# Design review: a minibinder for human CDO

The binder covers one face of a β-sheet in a fibronectin type-III domain of human CDO (cell adhesion molecule-related/down-regulated by oncogenes). Two methionines, a tryptophan and a loop valine form a nonpolar patch there, bordered by a tyrosine and charged side chains.

Target sequence: PITGPHIAYTEAVSDTQIMLKWTYIPSSNNNTPIQGFYIYYRPTDSDNDSDYKRDVVEGSKQWHMIGHLQPETSYDIKMQCFNEGGESEFSNVMICETKVK

Starting binder, 63 residues: MKSELDEFLEDPELVFEFFDEKGAMDEGLEYFKNEDKREEAREYLKKKYGKEIEEWLKKKASQ

Backbone model:
Amino acid sequence: PITGPHIAYTEAVSDTQIMLKWTYIPSSNNNTPIQGFYIYYRPTDSDNDSDYKRDVVEGSKQWHMIGHLQPETSYDIKMQCFNEGGESEFSNVMICETKVK
Amino acid sequence: MKSELDEFLEDPELVFEFFDEKGAMDEGLEYFKNEDKREEAREYLKKKYGKEIEEWLKKKASQ
């Protein structure tokens, strides 16, 4: 099993954009480089896991901006890393609300 | 005519990329957090990072 990342913070950048920054500490064996991160987000009032959308980010990055969001809307955000062997456990879940229009 | 700094600040992806490399992401975020103090934040960034931003943009454009 691959160690998951930890979301350090989220910030609403505008009415349609949320930025997040994370840390990633590999398992005790550092010989398995990650390929990237999956970042999942959905409106907080959604009851459906199928409502999660997914962005893909290069493994060298420790931040990402989610775009095309709705104004004044709270989002659940979580993420995981992946490599050829599979996907990590999920990170902590963050809740962040976009700005007014 | 807009300055090079103003063009940089209009692209949040560039702003965050630059400040992540500097280890100063909180300063990049300040510009976007508080619209009431945006002019003050702009002048601060210009004074402290203006030369570095200009150099970084030239370097990035050549890639």
């Amino acid at each position: 099993p691959i160690t998951g990342p930890h979301i350090a913070y989220t910030e609403a950048v505008s009415d349609t954009q949320i930025m997040l920054k994370w840390t990633y500490i590999p398992s005790s064996n550092n010989n398995t480089p990650i390929q990237g991160f999956y970042i999942y987000y959905r409106p907080t009032d959604s009851d459906n896991d199928s409502d999660y959308k997914r962005d893909v980010v290069e493994g060298s990055k420790q931040w990402h901006m989610i775009g095309h969001l709705q104004p004044e809307t709270s989002y659940d955000i979580k993420m995981q890393c992946f490599n050829e062997g599979g996907e990590s456990e999920f990170s902590n879940v963050m809740i962040c609300e976009t700005k007014v229009k | 005519m807009k300055s090079e700094l103003d063009e940089f600040l209009e692209d949040p992806e560039l702003v965050f990329e630059f400040f992540d490399e500097k280890g100063a992401m909180d300063e990049g975020l300040e510009y976007f957090k508080n619209e009431d103090k945006r002019e003050e934040a702009r002048e601060y960034l210009k004074k402290k990072y203006g030369k570095e931003i200009e150099e970084w943009l030239k370097k990035k454009a050549s890639q």

All structures and binding outcomes here are computational estimates, and none has been measured.

At the start, binder helix 2 places Phe16 against target Val13, Met19, Trp63 and Met65, with binder Pro12, Glu13 and Asp20 alongside. From helix 3, Met25 meets target Met19 and Trp63, while binder Leu29, Phe32 and Lys33 extend the footprint to target Tyr9, Glu11 and Lys99. Each trial mutates the best design so far, called the parent.

## Trial 1

In silico, E4K/V15A/G28I/L29I should leave affinity about the same. Only binder position 29, in helix 3, steadily touches the target: leucine spans target Tyr9, Glu11 and Met19, whereas isoleucine reaches just Glu11. New contacts, including a hydrogen bond from binder Asp26 to target Tyr9, may offset the loss. The parent stays.

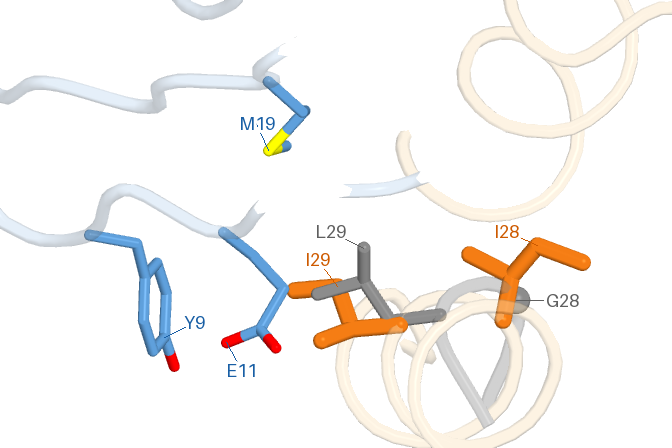
L29I and G28I near target Tyr9, Glu11 and Met19, with old side chains gray, new ones orange and target residues blue. The close-ups each come from a single predicted structure, whose polar contacts are dashed; the text goes by what most predictions agree on, which may be fewer bonds.

## Trial 2

Predicted affinity following M25F/L29V/F32Y/K33R turns out slightly higher. All four sit in helix 3. Phe25 keeps methionine's contacts with target Met19 and Trp63 and adds Lys21, whose long aliphatic stem suits a ring. Arg33 forms a salt bridge with target Glu11, where lysine only packed.

In exchange, the smaller Val29 retains only target Tyr9, and Tyr32 stays on target Val13 but loses the backbone hydrogen bond to Lys99. These trades may explain why the gain is small. All four mutations are carried forward.

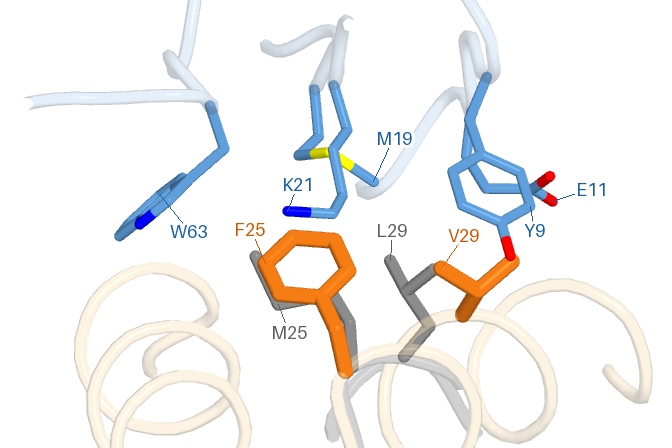
M25F and L29V with target Tyr9, Glu11, Met19, Lys21 and Trp63.

## Trial 3

Within the binder, the E13W/F16M/D20I/F25Y change sharply decreases predicted affinity. No reliable complex emerges, so the new contacts are unknown. In the parent, Phe16 and Phe25 both lie against target Met19 and Trp63. Making one flexible and the other more polar may spoil that fit, though the other mutations could contribute. The set is dropped.

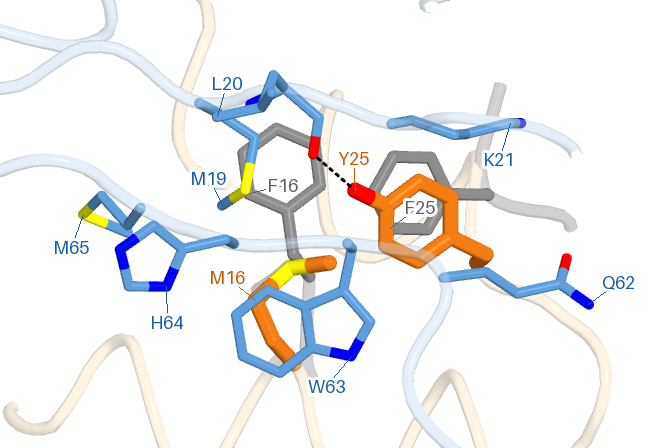
F25Y and F16M with target residues including Met19, Lys21, Trp63 and Met65.

## Trial 4

In silico, F8L/E13T/K22I/K37R should raise affinity. In helix 2, Glu13 rested on target Met65, while the shorter threonine only grazes target Gln17, Trp63 and Met65. Target Trp63 gains packing from binder Glu17 and a hydrogen bond from binder Asp20.

Removing a charge beside the nonpolar patch may help the helix settle, but the other three mutations, which lack steady target contacts, could act through the fold. This design becomes the parent.

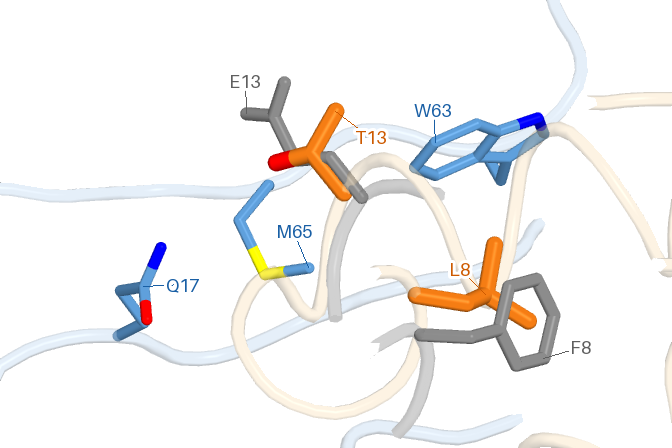
E13T and F8L with target Gln17, Trp63 and Met65.

## Trial 5

Computed affinity following G28A/D36R/A41T/W56F is essentially unchanged. None of these positions holds a target contact before or after. Elsewhere, binder Pro12 leaves target Val13 and binder Asp26 loses its hydrogen bond, perhaps balanced by binder Arg38 moving away from the like charge of target Lys99. The parent is retained.

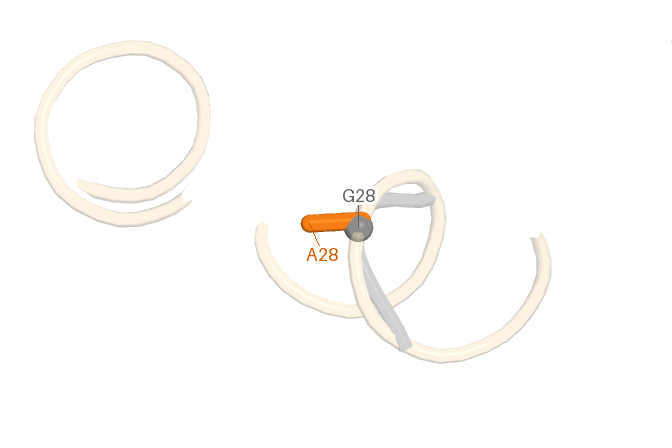
G28A, with no target residue close enough to draw.

## Trial 6

The T13L/F16W/R33F/R38Q change greatly decreases the binder's modelled affinity. The variant cannot be placed with confidence. Tryptophan may be too bulky for the site binder Phe16 fills, and phenylalanine cannot reproduce Arg33's salt bridge to target Glu11. Any benefit from removing Arg38's charge near target Lys99 is hidden, and nothing is kept.

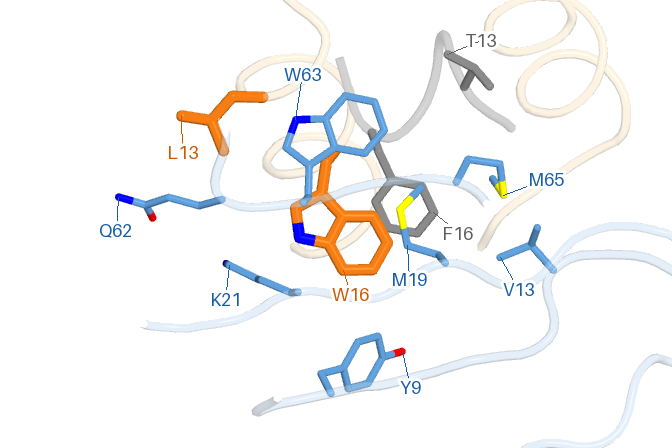
F16W and T13L with target residues including Val13, Met19, Trp63 and Met65.

## Trial 7

In silico, M1G/A41T/Y44E should lower affinity. These positions, at the N-terminus and in helix 4, lie off the interface, yet binder Phe25 loses target Tyr9 and binder Glu35 loses its salt bridge to target Lys99. An indirect shift in helix packing is plausible. The parent stands.

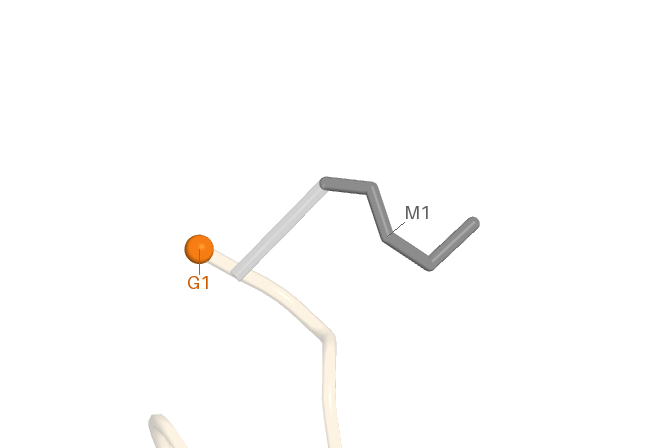
M1G, with the old binder laid onto the new pose and no target residue near enough to draw.

## Trial 8

Predicted affinity following P12D/F25M/D26F/E35D turns out far lower. With no dependable pose, only the parent's contacts offer clues. The set puts a charge where Pro12 met target Val13, removes the Phe25 ring, eliminates the side chain that hydrogen-bonded to target Tyr9, and shortens the acid paired with target Lys99. Any of these could matter, and all are discarded.

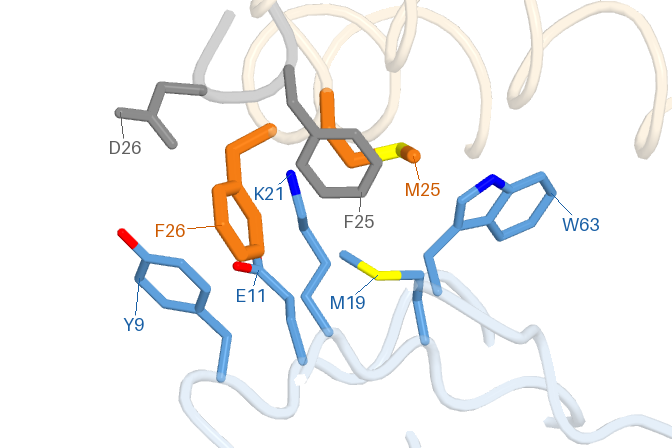
F25M and D26F with target Tyr9, Glu11, Met19, Lys21 and Trp63.

## Trial 9

Within the binder, the E7L/L9F/D36R change increases predicted affinity. Positions 7 and 9 are in helix 1 and position 36 is in a loop, all without steady target contacts before or after. The contacts do not explain the gain, although better support for the binding helices is one possibility. All three mutations enter the parent.

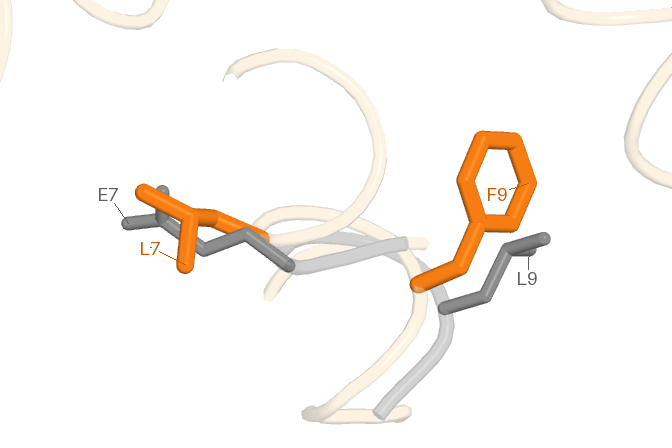
E7L and L9F, with no target residue within drawing range.

## Trial 10

In silico, F16L/D20Y/V29I/R33H should lower affinity substantially. No convincing binding arrangement is found. Leucine offers the nonpolar patch less surface than Phe16, tyrosine replaces the carboxylate of Asp20 beside target Trp63, and the short, mostly neutral histidine is probably a poor partner for target Glu11. The parent is unchanged.

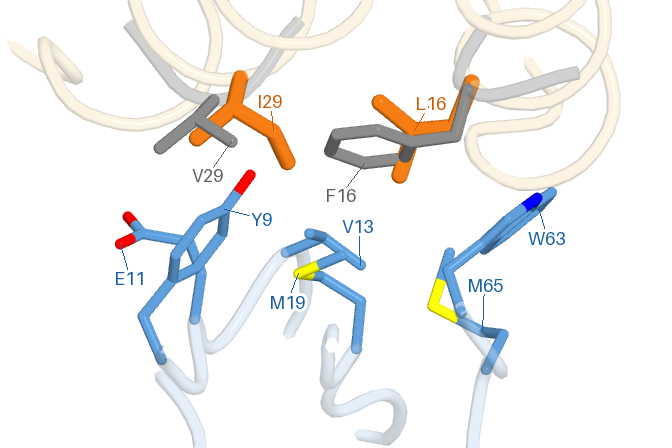
F16L and V29I with target Tyr9, Glu11, Val13, Met19, Trp63 and Met65.

## Trial 11

Modelled affinity following L8F/P12G/E35S/W56Y comes out much lower. Gly12 only brushes target Val13, where proline packed, and binder Phe16 loses that residue too. Ser35 barely reaches target Lys99 and cannot replace glutamate's salt bridge. Weaker contact with both target loops is a plausible cause, though the noncontacting mutations at 8 and 56 may also count. None is adopted.

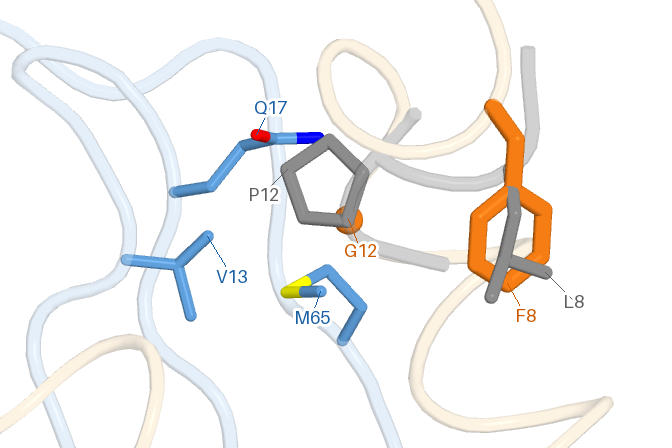
P12G and L8F with target Val13, Gln17 and Met65.

## Trial 12

The F16H/D26V/Y32M/R33Y change steeply decreases the binder's computed affinity. Its position on the target becomes uncertain. Histidine brings polarity to the nonpolar site of Phe16, while Tyr33 lacks the charge that paired with target Glu11. Either could hurt, as could losing the Tyr32 ring from target Val13. The parent remains.

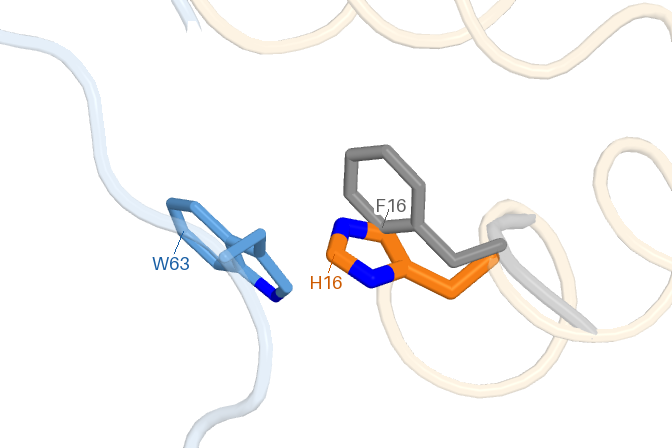
F16H beside target Trp63, with the old binder laid onto the new pose.

## Trial 13

In silico, F16S/F25Q/Y32M/R33N should reduce affinity greatly. Again there is no trustworthy complex. Three binder rings that covered the target from Val13 across Met19 to Trp63 disappear, along with the charge of Arg33. Serine and glutamine are presumably ill suited to so greasy a surface. The set is rejected.

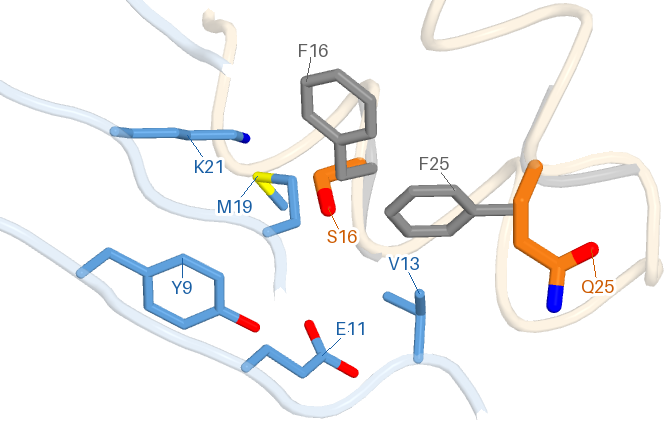
F16S and F25Q with target Tyr9, Glu11, Val13, Met19 and Lys21, the old binder laid onto the new pose.

## Trial 14

Expected affinity following V15A/F25L/V29I/Y32F is far lower. Leu25 keeps target Lys21 and Trp63 but loses Tyr9 and Met19, suggesting that it cannot span the sheet as phenylalanine does. Binder Phe32 still meets target Val13. Binder Ile29 picks up target Met19 and binder Asp26 pairs with target Lys21, apparently without compensating. The parent is kept.

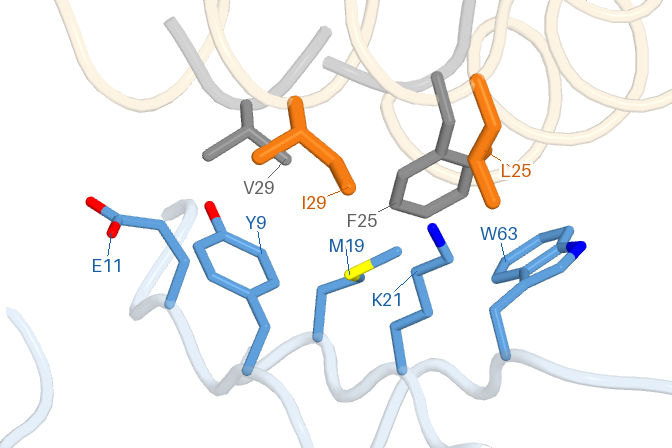
F25L and V29I with target Tyr9, Glu11, Met19, Lys21 and Trp63.

## Trial 15

Within the binder, the L8F/F25M/Y32F change decreases predicted affinity. All three restore starting residues. Met25 holds target Met19 and Trp63 but gives up Tyr9 and Lys21, while Phe32 regains its backbone hydrogen bond to target Lys99. This fits a preference for phenylalanine at 25 without isolating it. The reversions are not carried forward.

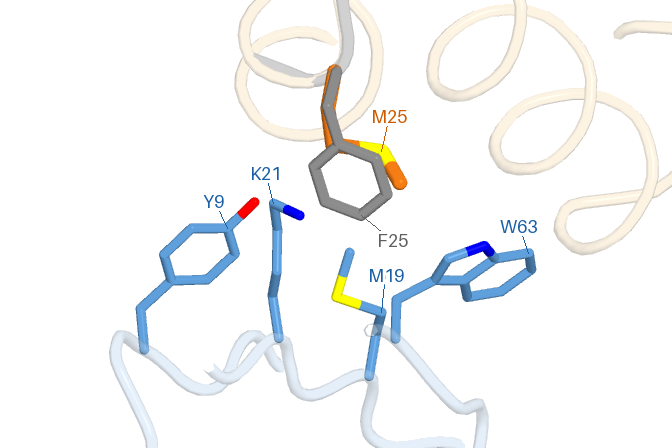
F25M with target Tyr9, Met19, Lys21 and Trp63.

## Trial 16

In silico, F25M/Y32F/R37K/Y44K should lower affinity by a wide margin. Met25 retains target Lys21 this time but again misses Tyr9, and binder Pro12 slips off target Val13. Binder positions 37 and 44 make no steady target contact. Both trials that replace Tyr44 fare worse, hinting at a structural role. The parent stays.

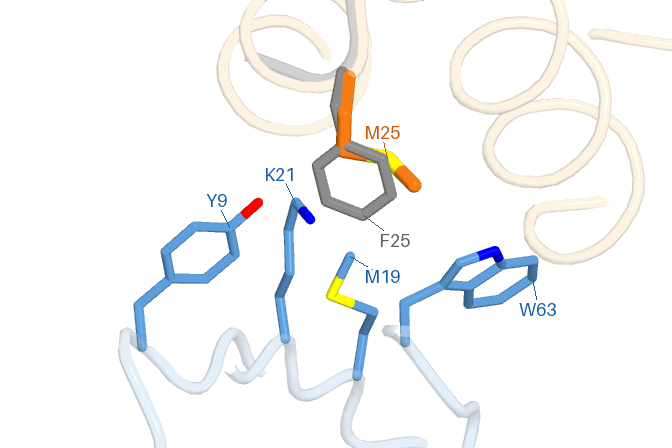
F25M alongside target Tyr9, Met19, Lys21 and Trp63.

## What the target asks of a binder

The best design comes from trial 9 and combines the mutations of trials 2, 4 and 9. It is predicted to bind far better than the start, with moderate confidence in the modelled interface.

Final binder: MKSELDLLFEDPTLVFEFFDEIGAFDEGVEYYRNERRREEAREYLKKKYGKEIEEWLKKKASQ

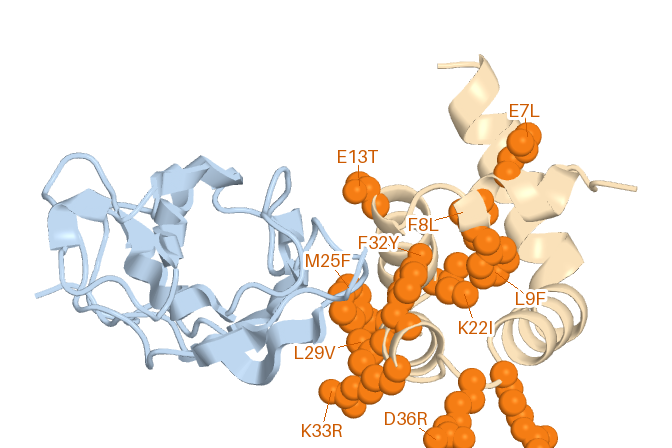
The final complex, with the target pale blue, the binder pale orange and side chains that differ from the start as orange spheres.

Because mutations always come in groups, preferences at single positions are inferences. The predictions favor two central phenylalanines: binder Phe16 over target Val13, Met19, Trp63 and Met65, and binder Phe25 across target Tyr9, Met19, Lys21 and Trp63. Around them, the rings of binder Pro12 and Tyr32 cover target Val13, and compact Val29 meets target Tyr9.

At the rim, they favor polar side chains matched to their partners: binder Arg33 for target Glu11, binder Glu35 for target Lys99, and binder Asp20 as a hydrogen-bond acceptor for target Trp63, with binder Glu17 packing nearby.

They disfavor sets that replace either central phenylalanine, remove the salt bridges, substitute binder Pro12 or put a charge in place of binder Tyr44.